Scientist: The target is prohead protease from Eubacteriales: MATNIKQLLNQVLSSPEIVNLLPNKRVYFLHAEAPEKPYLEYEIIDEFGEAWAENREIATNYYIQVDIFSMGDYTAIENAVKDTMISYGFKRSMSVDLYENDIKLYHKVMRFVITLKNK

The starting nanobody, numbered sequentially along the chain, is: QVQLQESGGGLVQAGGSLRLSCAASGTISRFDIVGWYRQAPGKEREFVAAITGTGRAYYADSVKGRFTISRDNAKNTVYLQMNSLKPEDTAVYYCAVYVDDWESEKFYQYWGQGTQVTVSS

Colleague: All structures and outcomes here are a model's predictions, plausible but untested by experiment.

Scientist: The first step is T54S+E105G. Binder T54, in CDR2, hydrogen-bonds to target E43 and rests against I45, while E105, in CDR3, only grazes target K91, R92 and S93. What happens?

Colleague: The variant is far less likely to bind, by the model, so the start remains the reference. It has no reliable placement on the target from which to read contacts. Glycine may make CDR3 too flexible, but the two mutations aren't separated here.

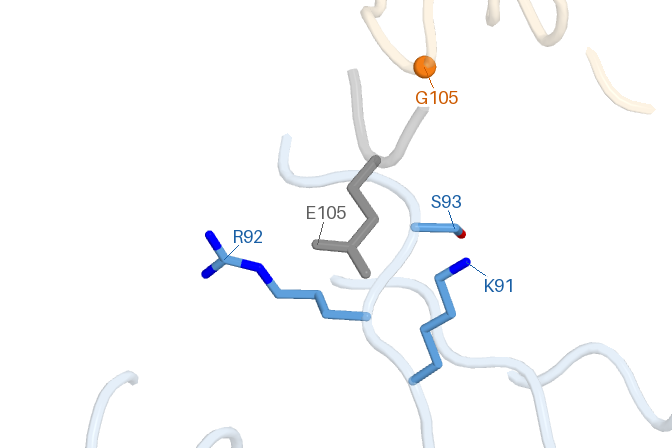
E105G near target K91, R92 and S93, overlaid on the earlier pose, with the old side chain gray, the new one orange and target residues blue. The close-ups each come from a single predicted structure, whose polar contacts are dashed; the text goes by what most predictions agree on, which may be fewer bonds.

Scientist: What about F31I+E103R? In CDR1, F31 lies against target D46, F48 and Y63, and its backbone hydrogen-bonds to R111. E103, in CDR3, has no lasting contact.

Colleague: The prediction is essentially unchanged, and neither is kept. I31 holds on to target Y63 and R111 and trades D46 and F48 for I45, while R103 finds no steady partner. Binder Y58 loses its hydrogen bonds to target Q65 and D67. A smaller hydrophobic side chain seems tolerable at 31.

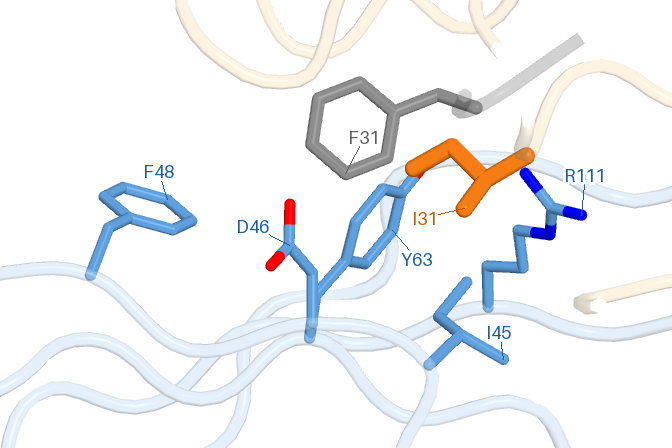
F31I with target I45, D46, F48, Y63 and R111.

Scientist: Next is R30S+E105G. R30, in CDR1, leans on target D46 and forms a salt bridge with it, and E105 skims target K91 to S93.

Colleague: That is a large predicted loss, with no dependable binding arrangement. Serine cannot make the salt bridge, which could matter. However, E105G has now appeared in two large losses, so the glycine is also a suspect.

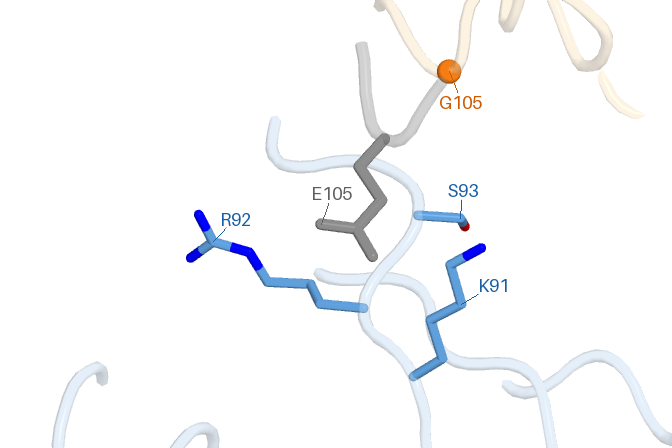
E105G overlaid on the earlier pose, beside target K91, R92 and S93.

Scientist: And Y98M+D100G, both in CDR3? Y98 sits against target V96 and L98. D100 hydrogen-bonds to target S93, touches M94 and pairs with the charge of R111.

Colleague: By the model, binding becomes much less likely, and the complex is left uncertain. Glycine removes the carboxylate behind those polar contacts, and methionine replaces a rigid ring with a flexible chain. Either could loosen the loop's hold on this target strand.

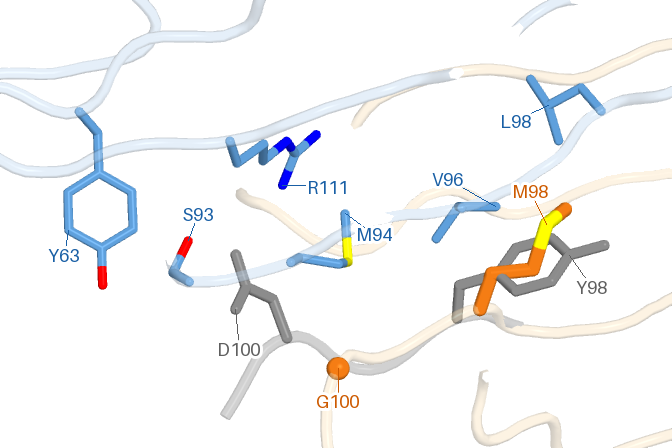
Y98M+D100G overlaid on the earlier pose, with target Y63, S93, M94, V96, L98 and R111.

Scientist: How does A50T+R56Y fare in CDR2? A50 just brushes target L98. R56 contacts target L30 and E43, hydrogen-bonds to the L30 backbone, and forms salt bridges with E41 and E43.

Colleague: It gives a predicted loss, and the model cannot place the nanobody with certainty. Tyrosine brings no positive charge to those two glutamates, which is a plausible cause, though threonine's added bulk may contribute.

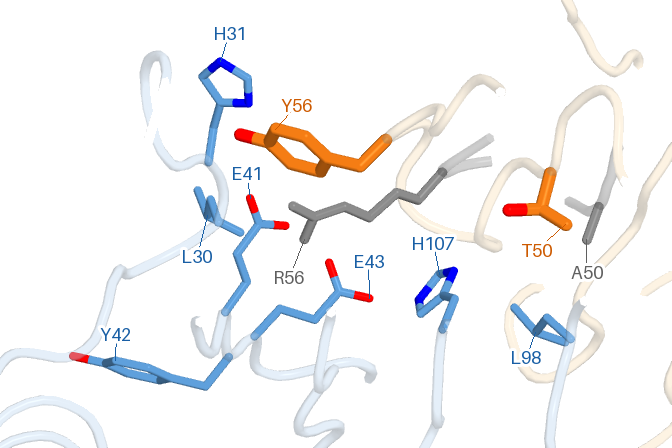
A50T+R56Y with target L30, H31, E41, Y42, E43, L98 and H107.

Scientist: Then comes R30N+R56T, replacing the arginine that pairs with target D46 and the one that pairs with E41 and E43.

Colleague: This variant is far less likely to bind, by the model, and has no trustworthy pose. Short, neutral side chains probably cannot stand in for arginines along this acidic stretch of the target. How the loss divides between them is unknown.

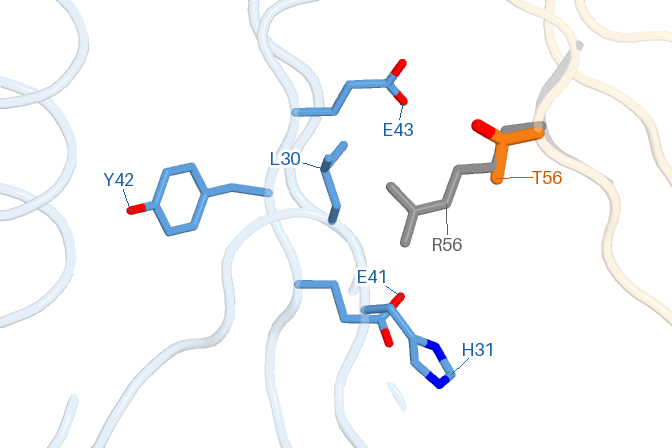
R56T overlaid on the earlier pose, near target L30, H31, E41, Y42 and E43.

Scientist: What does T52S+Q109E do? T52, in CDR2, makes only faint contact with target Q65 and R111. Q109, in CDR3, has no regular partner.

Colleague: It brings a predicted gain and becomes the reference. S52 and the backbone of binder G53 now hydrogen-bond to target Q65, while binder Y58 gives up its bond there. Binder I33 and A50 settle against target V96 and L98, respectively, and R30 lets go of D46, so that salt bridge looks dispensable. Shedding threonine's methyl may let CDR2 fit closer. E109 makes no steady contact, but a contribution can't be excluded.

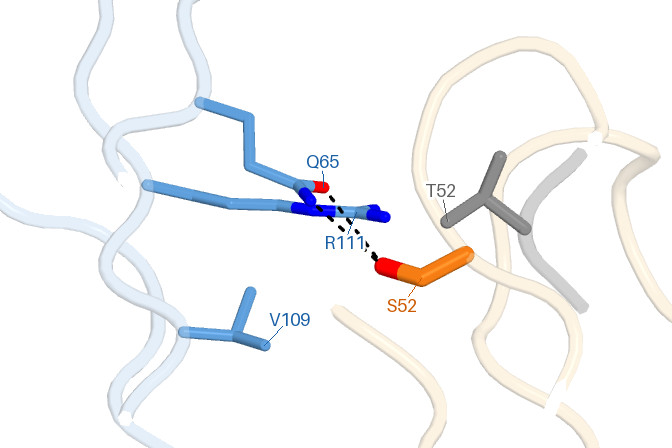
T52S with target Q65, V109 and R111.

Scientist: On that reference, consider E103R+F107Y in CDR3. E103 still has no stable contact, and F107 lies across target M94 and V96.

Colleague: The model makes this variant more likely to bind, and both mutations carry forward. R103 forms a salt bridge with target E50, which it did not do alongside F31I. Y107 covers target M94, S95 and V96 and hydrogen-bonds to the S95 backbone. Tyrosine seems to suit an exposed strand, adding a hydroxyl while preserving the ring, though either mutation could drive the gain.

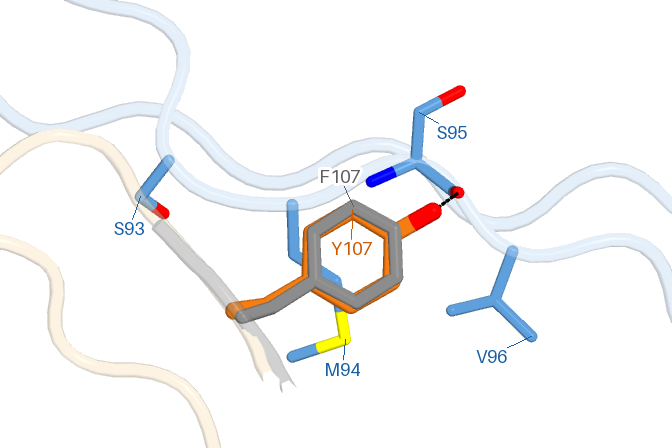
F107Y with target S93, M94, S95 and V96.

Scientist: How about T54S+K106R? T54 now bonds to target E43 through its backbone and touches I45. K106, in CDR3, is in slight contact with target S93.

Colleague: There is no appreciable predicted change, so the reference stands. S54 adds a side-chain hydrogen bond to target E43 but leaves I45, perhaps an even trade, and R106 still only grazes S93. Serine being tolerated here casts more suspicion on E105G in the first step.

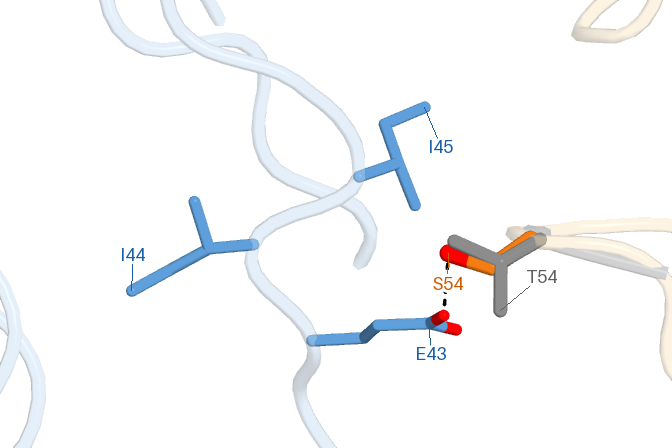
T54S with target E43, I44 and I45.

Scientist: Now D32S+S52A. D32, in CDR1, lightly touches target R111, and S52 hydrogen-bonds to target Q65.

Colleague: The result is a large predicted loss. Both new residues merely skim target R111. The S52 bond disappears, along with the backbone bonds from binder G53 to Q65 and from T54 to E43, although R30 regains target D46. The serine hydroxyl may anchor this whole turn, but removing a negative charge near R111 could hurt too.

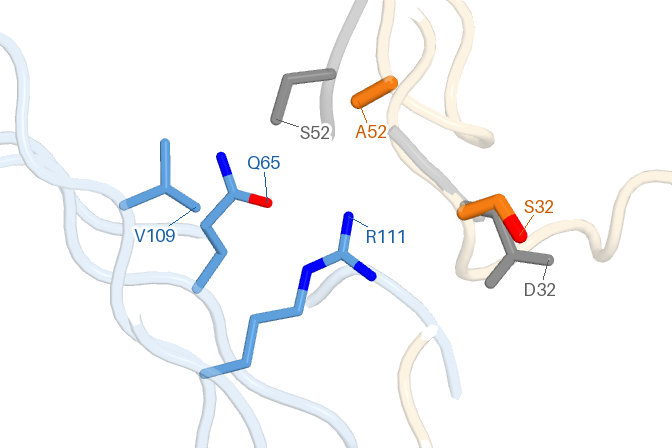
D32S+S52A with target Q65, V109 and R111.

Scientist: What happens with Y98V+Y107R? Y98 rests on target V96, and Y107 spans target M94 to V96, bonding to the S95 backbone.

Colleague: Binding is much less likely, by the model, with no clear docking position. Two rings leave the same largely hydrophobic patch, and presumably a short valine and a charged arginine cannot cover it as well.

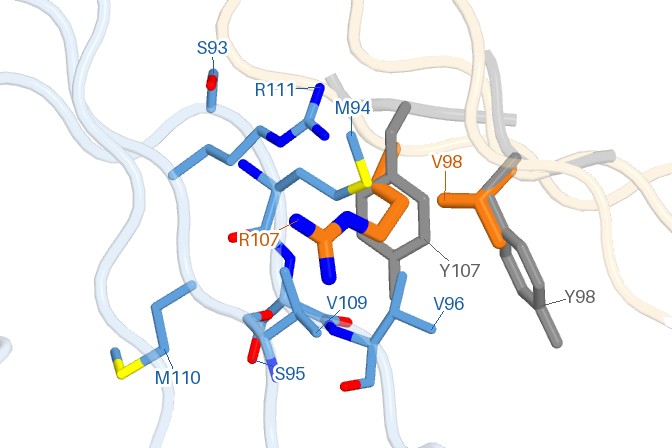
Y98V+Y107R overlaid on the earlier pose, with target S93 to V96 and V109 to R111.

Scientist: And F31R+S52R? F31 contacts target I45 and D46 and bonds to R111 through its backbone. S52 has its hydrogen bond to target Q65.

Colleague: A large predicted loss follows, and the placement is unreliable. Both arginines would sit near target R111, risking repulsion, and one may be too bulky for the space serine occupies. Positive charge probably helps only where it meets a suitable partner.

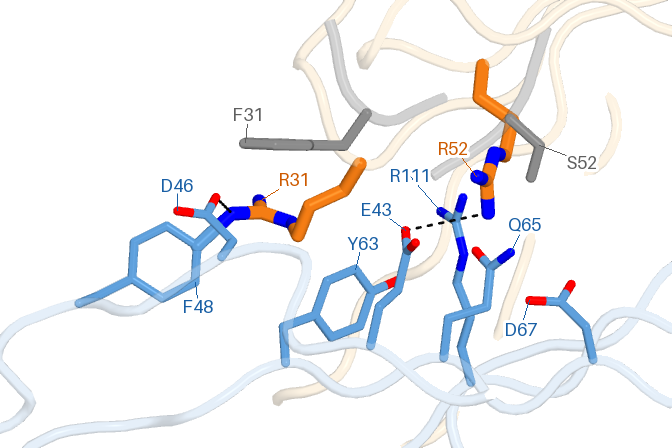
F31R+S52R with target E43, D46, F48, Y63, Q65, D67 and R111.

Scientist: Take Y98N+Y107F. Y98 touches target V96, and Y107 has its contacts along M94 to V96, including the backbone hydrogen bond.

Colleague: The model rates this far less likely to bind and settles on no convincing complex. Earlier references tolerated F107, so I suspect Y98N more: a small polar amide is a poor match for valine. The missing hydroxyl at 107 may add to the loss.

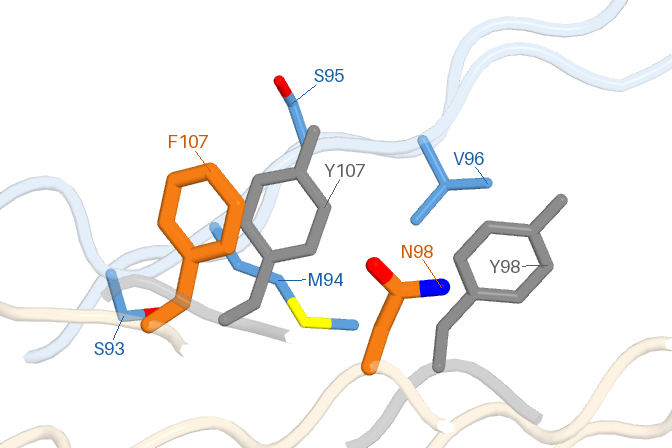
Y98N+Y107F with target S93, M94, S95 and V96.

Scientist: What of G53K+R56F+Y59N, all in CDR2? The G53 backbone bonds to target Q65. R56 bonds to the target's L30 backbone and pairs with E41, and Y59 grazes target E100.

Colleague: Together they produce a large predicted loss, with contacts too uncertain to interpret. Lysine may crowd the turn at 53, and phenylalanine can make neither of arginine's polar interactions. Every replacement of R56 so far has accompanied a loss, though always with other mutations.

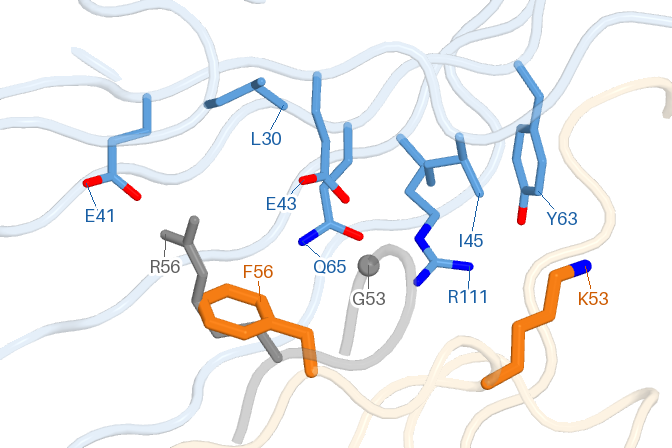
G53K+R56F overlaid on the earlier pose, with target L30, E41, E43, I45, Y63, Q65 and R111.

Scientist: Next, T54S+S104R+K106R. T54 touches target I45 and bonds to E43 through its backbone. In CDR3, S104 has no consistent contact and K106 brushes target S93.

Colleague: This is a predicted gain, and all three enter the reference. S54 bonds to target E43 through both backbone and side chain, R106 stays marginal, and binder D100 loses some packing against target S93. The other two mutations were neutral as a pair, which points to S104R, at least in this combination. Yet R104 has no steady partner, so the contacts don't explain the gain.

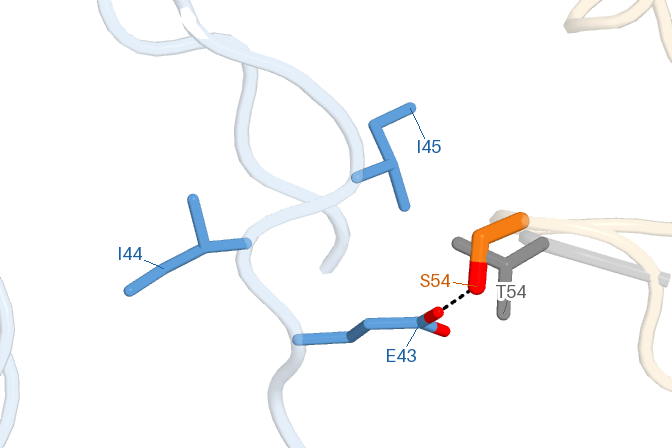
T54S beside target E43, I44 and I45.

Scientist: And Y98N+Y107H? Y98 still sits on target V96, while Y107 covers M94 to V96 and bonds to the S95 backbone.

Colleague: It is much less likely to bind, by the model, and isn't kept. N98 still touches target V96. H107 retains M94 and the backbone bond but no longer lies against S95 or V96. Binder F31 shifts from target I45 and D46 toward F48 and Y63, and I33 loses target V109. The hydrogen bond apparently cannot make up for reduced aromatic coverage.

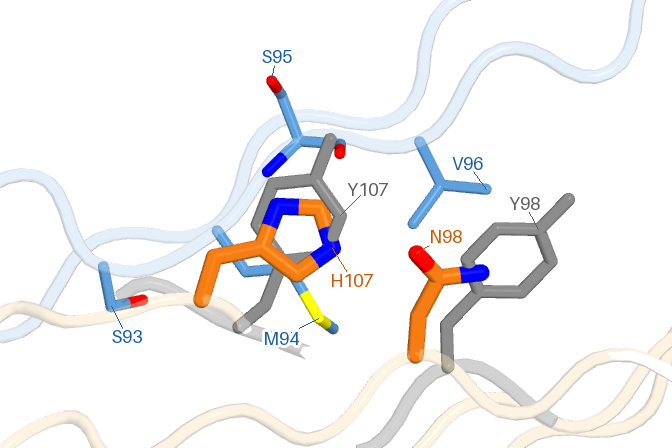
Y98N+Y107H with target S93, M94, S95 and V96.

Scientist: Which design comes out best overall?

Colleague: The one carrying T52S+T54S+E103R+S104R+K106R+F107Y+Q109E. By the model, it is far more likely to bind than the start, and its interface is predicted with confidence. Its sequence is: QVQLQESGGGLVQAGGSLRLSCAASGTISRFDIVGWYRQAPGKEREFVAAISGSGRAYYADSVKGRFTISRDNAKNTVYLQMNSLKPEDTAVYYCAVYVDDWRRERYYEYWGQGTQVTVSS

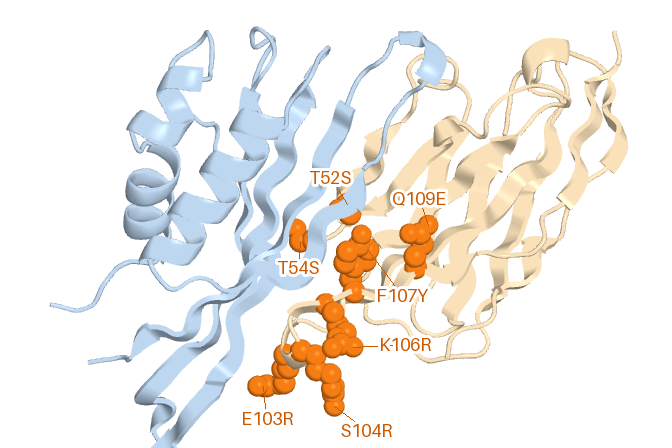
The whole final complex, with the target pale blue, the binder pale orange and side chains that differ from the start as orange spheres.

Scientist: So what does this target want from a binder?

Colleague: The predictions favor hydrophobic cover for its exposed strands. Binder Y98 and Y107 shield the stretch from target M94 to V96, I33 meets M94 and V109, and W102 meets F48 and V113. Position 31 takes phenylalanine or isoleucine against target I45 and Y63.

They also favor a compact, hydrogen-bonding CDR2 turn, with S52 and G53 at target Q65 and serine or threonine at 54 beside E43. Binder D100 bonds to target Y63 and S93, while arginines at 56 and 103 pair with target E41 and E50.

The predictions argue against glycine at binder 100 or 105, arginine at 31 or 52, losing the hydroxyl at 52, a neutral residue at 56, and giving up the large rings at 98 and 107. Because the mutations came in groups, each of these single-position preferences remains an inference.